# Mutations at the interface between a nanobody and a PqqA binding protein

Target, the PqqA binding protein from Gammaproteobacteria: MSELLQTSGMDRTQVPRIEKHFRFQWEPAQDCYVLLYPEGMIKMNGSAGEILAVCDGERSIDDIIDLLQTKFPDAGDLADDILEFLTVAHEKRWIAVN

Starting nanobody (VHH): DVQLVESGGGLVQPGGSLRLSCAASGFTFSKYSMGWFRQAPGKEREFIGAISRDGSIIYYAVSEKGRFTISRDNSKNTLYLQMNSLRPEDTAVYYCAALGDRVPSPDAGEYDYWGQGTLVTVSS

A model of the two together, with the target as the first chain:
């Protein structure tokens, strides 16, 4: 292999799950998703929260893409956006993959 | 040249509120995550919170305990920090910072550009 890749890319067959030291939950009073951890919290809305909500350690990335495309049929092609988010989430250790 | 200019600081009584602004120029604001930090006299710089490029992801440090709200207006190239229920321990110089990354970070060392700060004094 003569060509170096910049970072390990996400493979659509991988199965993401939220890292165990986070608590992921919906906050009705704030109308958003949150990741809670000892040093703080991360509030997220829109697509970021919806993607994490289906990272359950049982769905592959392909399954997540299909699920979210069905849930948001007017959003256009979401695959690249989902892959980009999951790549960053993995780098930040919000999620782990098998 | 990149500039981040904080404003809105001043003297406020405990229990009061203050809204800080950070005006950005010299770079494409909408492509940067933004953060707020503060430094009290004799202490190390402390992370307050940060917001992604489109505002969809917002970090808050546990120390502010839900009293602060971070927002941004990309059409005005401005970052905001709404501070409520202010306490004497919130007295510090408040800094905004910019990071060329999709996801914001609590680590001050990752930020590319920094403002000069605005002083907030909470005194009874």
């Amino acid at each position: 292999m003569s060509e170096l890749l910049q970072t390990s890319g996400m493979d659509r067959t991988q199965v993401p799950r939220i890292e165990k030291h986070f608590r992921f939950q919906w906050e009705p009073a704030q109308d958003c998703y949150v990741l809670l951890y000892p040093e703080g919290m991360i509030k997220m809305n829109g697509s970021a929260g919806e993607i994490l909500a289906v990272c359950d350690g049982e769905r592959s990335i392909d399954d997540i893409i299909d699920l979210l495309q069905t849930k948001f049929p007017d959003a256009g092609d979401l695959a690249d956006d989902i892959l980009e988010f999951l790549t960053v989430a993995h780098e930040k250790r919000w999620i782990a993959v098998n | 040249d990149v500039q981040l200019v904080e404003s809105g600081g001043g003297l406020v009584q405990p229990g009061g509120s203050l809204r800080l602004s950070c005006a950005a120029s010299g770079f494409t604001f909408s492509k940067y995550s933004m953060g707020w930090f503060r430094q009290a006299p004799g202490k190390e710089r402390e992370f307050i919170g940060a917001i992604s490029r489109d505002g969809s992801i917002i970090y808050y440090a546990v120390s502010e305990k839900g009293r602060f709200t971070i927002s941004r207006d990309n059409s005005k190239n401005t970052l905001y920090l709404q501070m409520n229920s202010l306490r004497p321990e919130d007295t510090a110089v408040y800094y905004c910072a910019a990071l060329g990354d999709r996801v914001p970070s609590p680590d001050a060392g990752e930020y590319d550009y920094w403002g000069q700060g605005t002083l907030v004094t909470v005194s009874s």

The target site comprised strand residues Y37 and G40 to N45, helical residues A48, E84, F85, V88 and K92, and loop residues P38, E39 and W94. All structures and binding outcomes described here were computed, not measured.

Residues are numbered sequentially along each chain, without an antibody numbering scheme. Each candidate was made by mutating the best binder so far, called the reference.

## 1. S56Y+V103E

With S56Y+V103E, the complex was predicted to form less readily than with the starting nanobody. The mutations put an aromatic ring in CDR2 and a negative charge in CDR3. Neither design could be placed reliably on the target, so contacts offered no explanation.

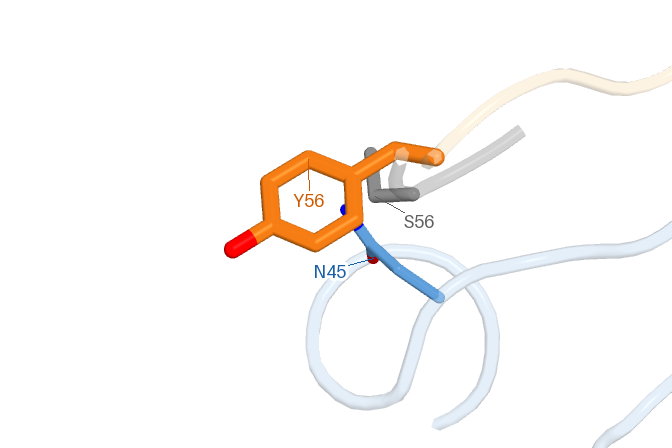
S56Y near target N45, with the old side chain in gray, the new one in orange and the target in blue. Dashes in these pictures mark polar contacts in a single prediction; only those that persist from model to model count as bonds in the text.

## 2. D101S+D107S

Predicted binding of the D101S+D107S candidate was impaired. Two CDR3 carboxylates became small, neutral hydroxyl groups, and the binding mode remained undefined.

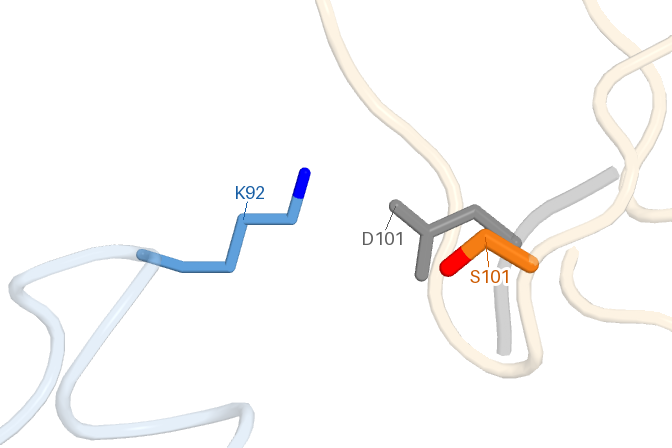
D101S with target K92.

## 3. S56N+I57Y

When S56N+I57Y was modeled, the complex was destabilized. CDR2 received an amide and a bulky phenol at adjacent positions, again without a dependable pose to interpret.

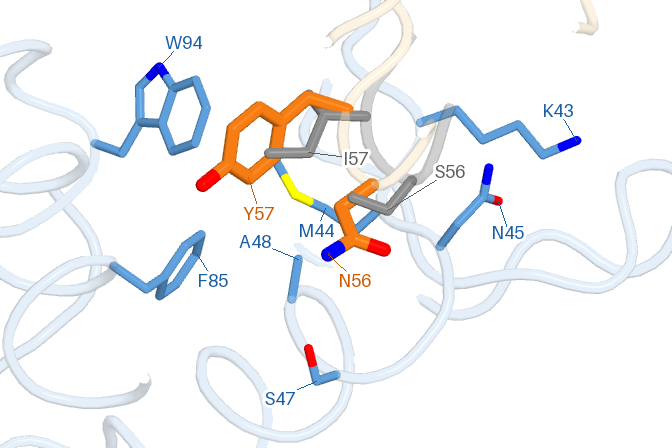
S56N+I57Y with target residues including M44, N45, F85 and W94.

## 4. I57W+V103L

With I57W+V103L, computed binding came out weaker than for the reference. Enlarging one hydrophobic side chain each in CDR2 and CDR3 did not settle the pose, and the starting nanobody remained the reference.

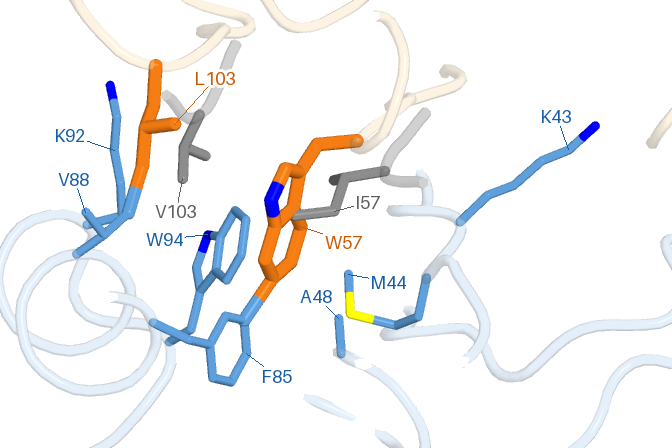
I57W+V103L with target residues including M44, F85, V88, K92 and W94.

## 5. G55N

With G55N, the complex was predicted to form more readily, and this candidate became the reference. The nanobody now adopted a defined pose, in which N55 of CDR2 made a backbone hydrogen bond to target N45. Replacing flexible glycine may have steadied the loop against the target strand.

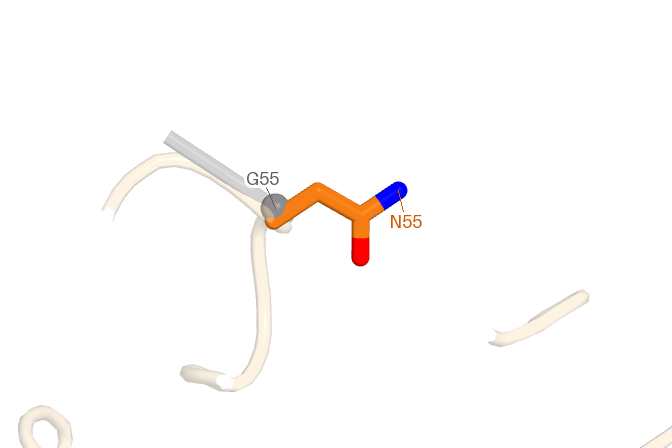
G55N, with no target residue near enough to be drawn.

## 6. Y59F+R102E

The Y59F+R102E candidate showed improved predicted binding, and both mutations were carried forward. In CDR2, F59 lay against target I42 and W94 as tyrosine had, a hydrophobic setting suited to a phenyl ring. In CDR3, R102 had packed against target E84 and formed a salt bridge with it, whereas E102 brought two negative charges together. Binder I57 also lost contact with target M44. These changes did not explain the gain, and neither mutation was tested alone.

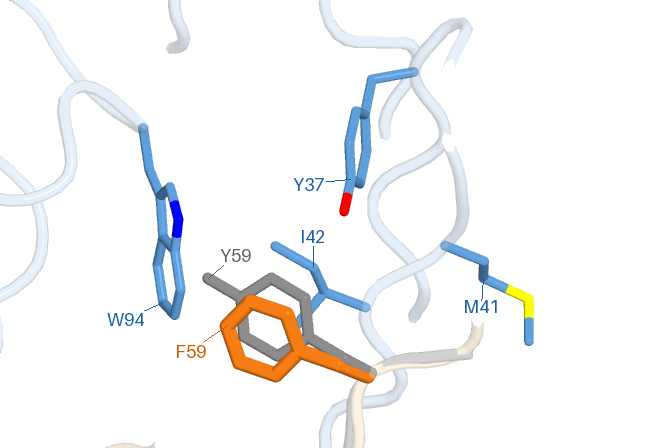
Y59F with target Y37, M41, I42 and W94.

## 7. F59V+V103A

When F59V+V103A was modeled, the complex was strongly destabilized. Binder V59 still touched target I42 but no longer reached W94, while binder A103 kept valine's contacts with target V88 and K92. Both side chains were smaller, so less buried hydrophobic surface was a plausible cause.

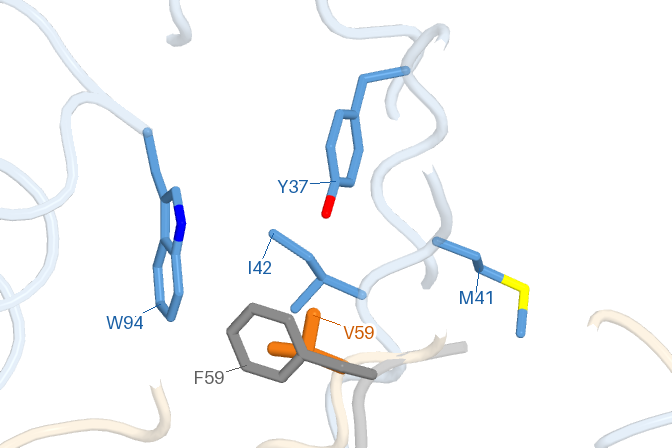
F59V with target Y37, M41, I42 and W94.

## 8. I58N

With I58N, predicted binding came out weaker than for the reference. The main chain of this CDR2 residue hydrogen-bonded to that of target K43 both before and after, so the contacts left the loss unexplained.

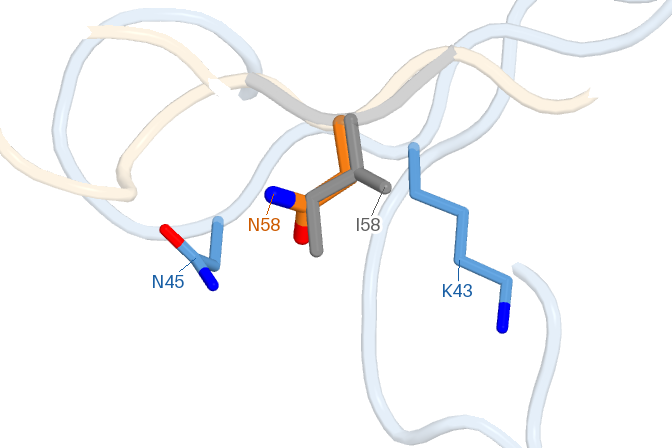
I58N with target K43 and N45.

## 9. N55W+I58V

After N55W+I58V, the complex was expected to form far less readily. In the reference, binder N55 and I58 made backbone hydrogen bonds to target N45 and K43, respectively, but the candidate had no reliable pose. A large indole at position 55 may have been hard to accommodate, although its effect was not separated from that of I58V.

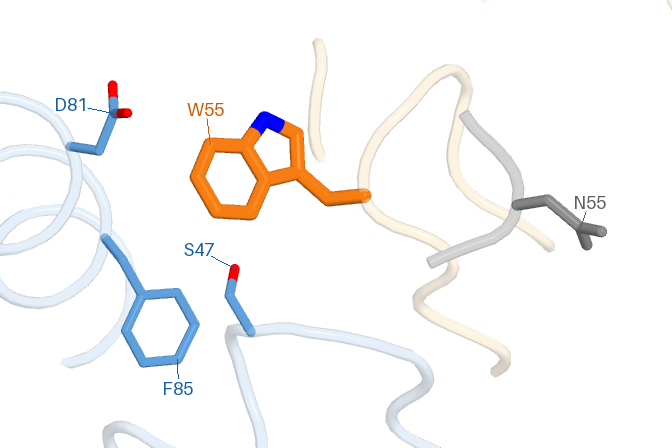
N55W, superimposed on the reference pose, with target S47, D81 and F85.

## 10. S56F+V103W

In predicted binding, the S56F+V103W candidate was impaired. Binder F56 kept serine's main-chain hydrogen bond with target N45 and also packed against that residue. Binder W103 spread across target F85, A89 and W94, in addition to valine's partners V88 and K92. The broader contact did not pay off, perhaps because one or both rings crowded the interface.

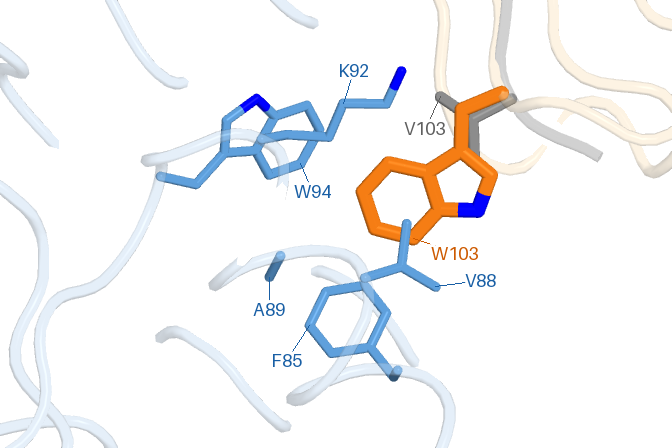
V103W with target F85, V88, A89, K92 and W94.

## 11. I57L+F59Y

Modeling I57L+F59Y gave a destabilized complex. Binder L57 retained isoleucine's contact with target W94 and added one with M44, while binder Y59 rested on target I42 and W94 as phenylalanine had. No lost contact accounted for the result, though leucine's different branching may have fitted less well.

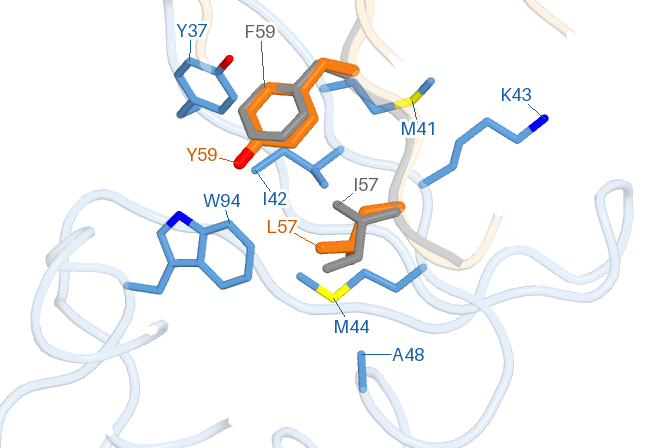
I57L+F59Y with target residues including I42, M44 and W94.

## 12. F59L+P104W

With F59L+P104W, computed binding came out far weaker than for the reference, and the pose became uncertain. Binder F59 had covered target I42 and W94, whereas P104 in CDR3 had only grazed target K92. Losing the aromatic ring, exchanging a loop-constraining proline for a bulky residue, or both could have been responsible.

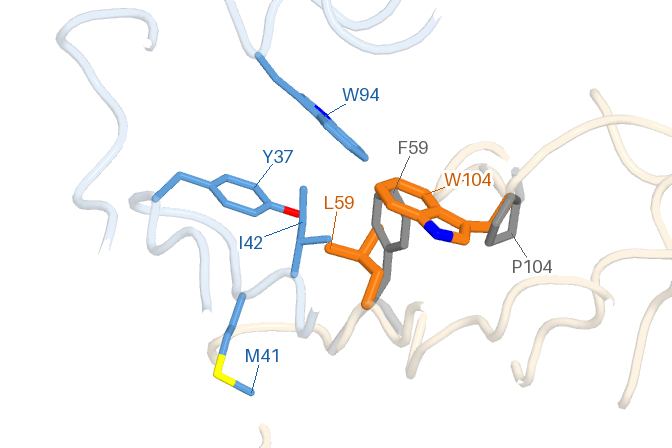
F59L+P104W, superimposed on the reference pose, with target Y37, M41, I42 and W94.

## 13. V103D

With V103D, the complex was predicted to form much less readily. Binder V103 had nestled against target V88 and K92, and with aspartate there the nanobody could no longer be placed with confidence. Despite the nearby lysine, the position appeared to need nonpolar packing, probably because burying a short carboxylate strips it of water at a high cost.

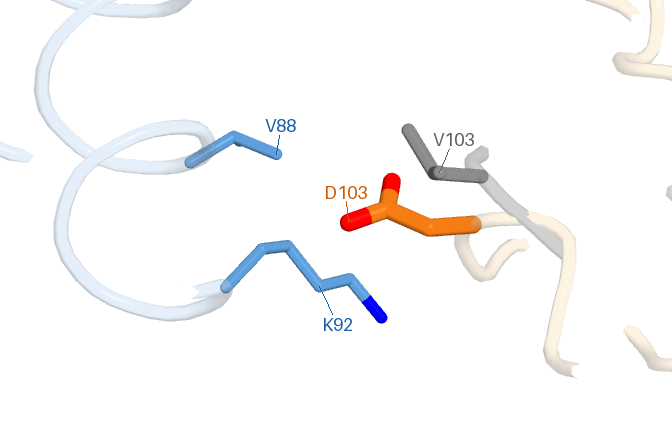
V103D, superimposed on the reference pose, with target V88 and K92.

## 14. I58L+F59Y

Predicted binding of the I58L+F59Y candidate was essentially unchanged, and the reference was kept. Binder L58 preserved the main-chain hydrogen bond with target K43. Binder Y59 kept the ring contacts with target I42 and W94 and added a hydrogen bond to the latter, while binder I57 regained contact with target M44. Tyrosine thus seemed acceptable at position 59, suggesting, without proving, that I57L was the liability in candidate 11.

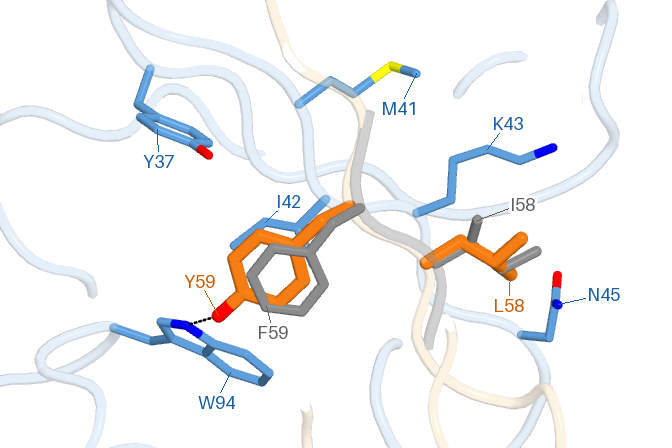
I58L+F59Y with target residues including I42, K43, N45 and W94.

## 15. I58Q+D101E

When I58Q+D101E was modeled, the complex was stabilized, and this candidate became the reference. Binder Q58 made the same main-chain hydrogen bond with target K43 as isoleucine had. CDR3 position 101 kept its charge and had no persistent target contact in either form. The contacts did not reveal the source of the gain, which could not be assigned to either mutation.

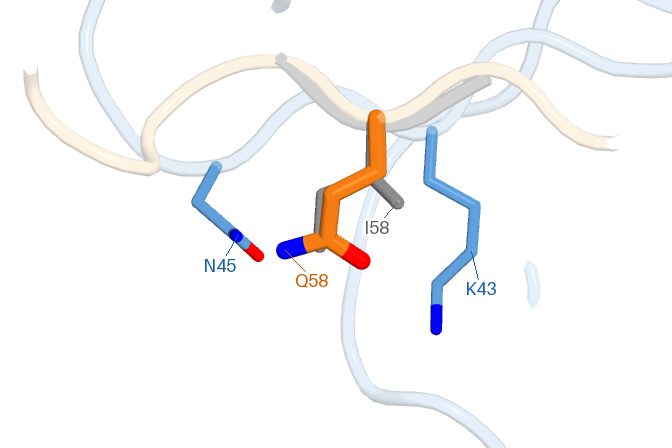
I58Q with target K43 and N45.

## 16. I57Y+P104L

With I57Y+P104L, predicted binding came out far weaker than for the new reference, and no clear pose remained. Binder I57 had packed against target W94, and binder P104 had brushed target K92. Tyrosine may have been too large for the first site, or leucine may have loosened CDR3.

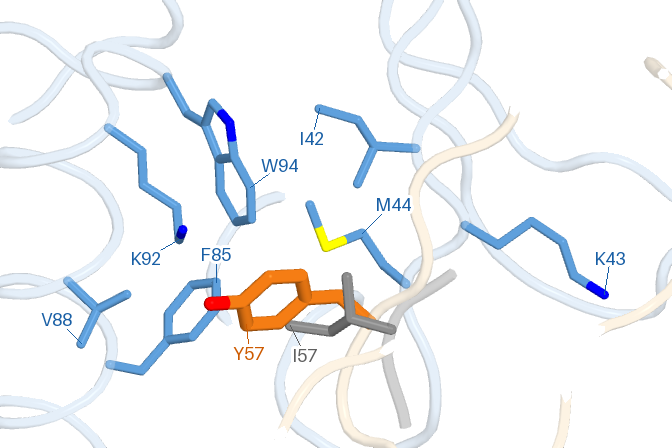
I57Y with target residues including I42, M44, F85 and W94.

## 17. S56T+P104A

After S56T+P104A, the complex was expected to form far less readily. Binder S56 had paired with target N45 through the main chain, and binder P104 had lightly touched target K92, but the candidate lacked a dependable pose. Every replacement of P104 coincided with such a loss, consistent with proline shaping CDR3. Each came with another mutation, however, and here the β-branched threonine could also have disturbed CDR2.

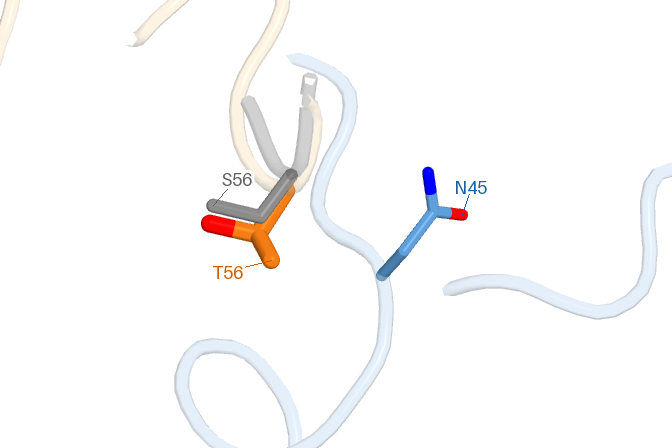
S56T with target N45.

## 18. I57V

Computed binding of the I57V candidate was severely impaired. Binder V57 kept isoleucine's contact with target W94 and added one with M44. Binder N55 also recovered a backbone hydrogen bond to target N45 that the current reference lacked. The contacts did not explain so large a penalty for one carbon atom, though isoleucine may have filled the space more completely.

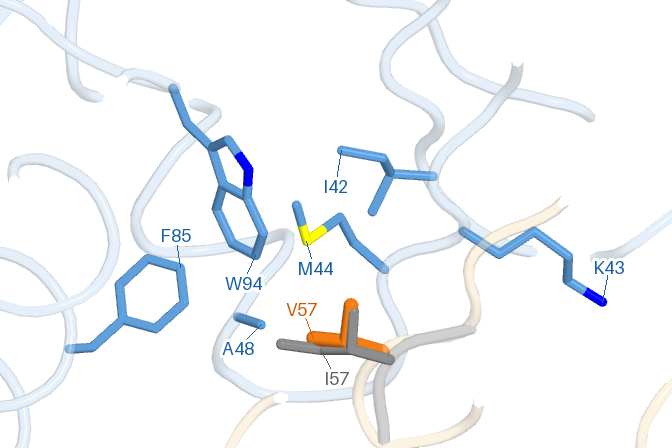
I57V with target I42, K43, M44, A48, F85 and W94.

## Final design

The best design was candidate 15, carrying G55N+I58Q+Y59F+D101E+R102E. Its predicted binding was far better than that of the starting nanobody, and its interface was modeled with moderate confidence.

Final sequence: DVQLVESGGGLVQPGGSLRLSCAASGFTFSKYSMGWFRQAPGKEREFIGAISRDNSIQFYAVSEKGRFTISRDNSKNTLYLQMNSLRPEDTAVYYCAALGEEVPSPDAGEYDYWGQGTLVTVSS

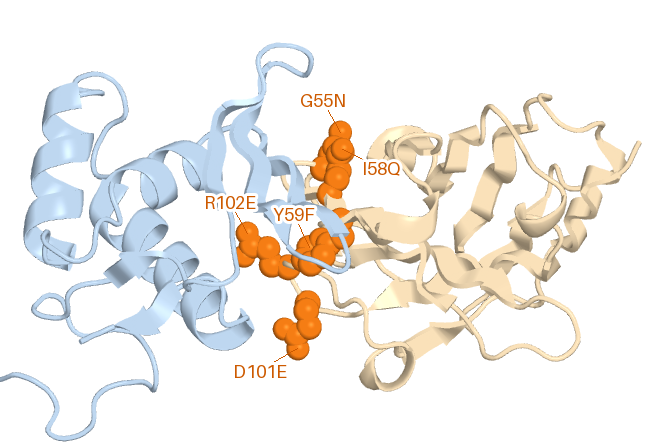
The final complex, with the target in pale blue, the binder in pale orange and side chains that differ from the start as orange spheres.

## What the target wants from a binder

The predictions favored a binder whose backbone paired with the target's, with binder S56, Q58, Y60 and V62 hydrogen-bonded to target N45, K43, M41 and E39, respectively. Framework Y60 also packed against target M41 and K43, and framework V62 against target E39. Asparagine was preferred to glycine at binder position 55, the only gain traced to one mutation. Q58 with E101, and F59 with E102, were supported only as pairs, and a salt bridge to target E84 appeared dispensable.

The hydrophobic surface of target I42, V88 and W94 was best served by isoleucine at binder position 57, phenylalanine or tyrosine at 59, and valine at 103, with S56 and P104 retained. The predictions argued directly against valine at 57, asparagine at 58 and aspartate at 103. On the weaker evidence of paired mutations, they also disfavored aromatic residues at 55, 56, 57 and 103, aliphatic residues at 59, and replacement of P104. Overall, they favored side chains of the appropriate size and shape over those that simply touched more of the target.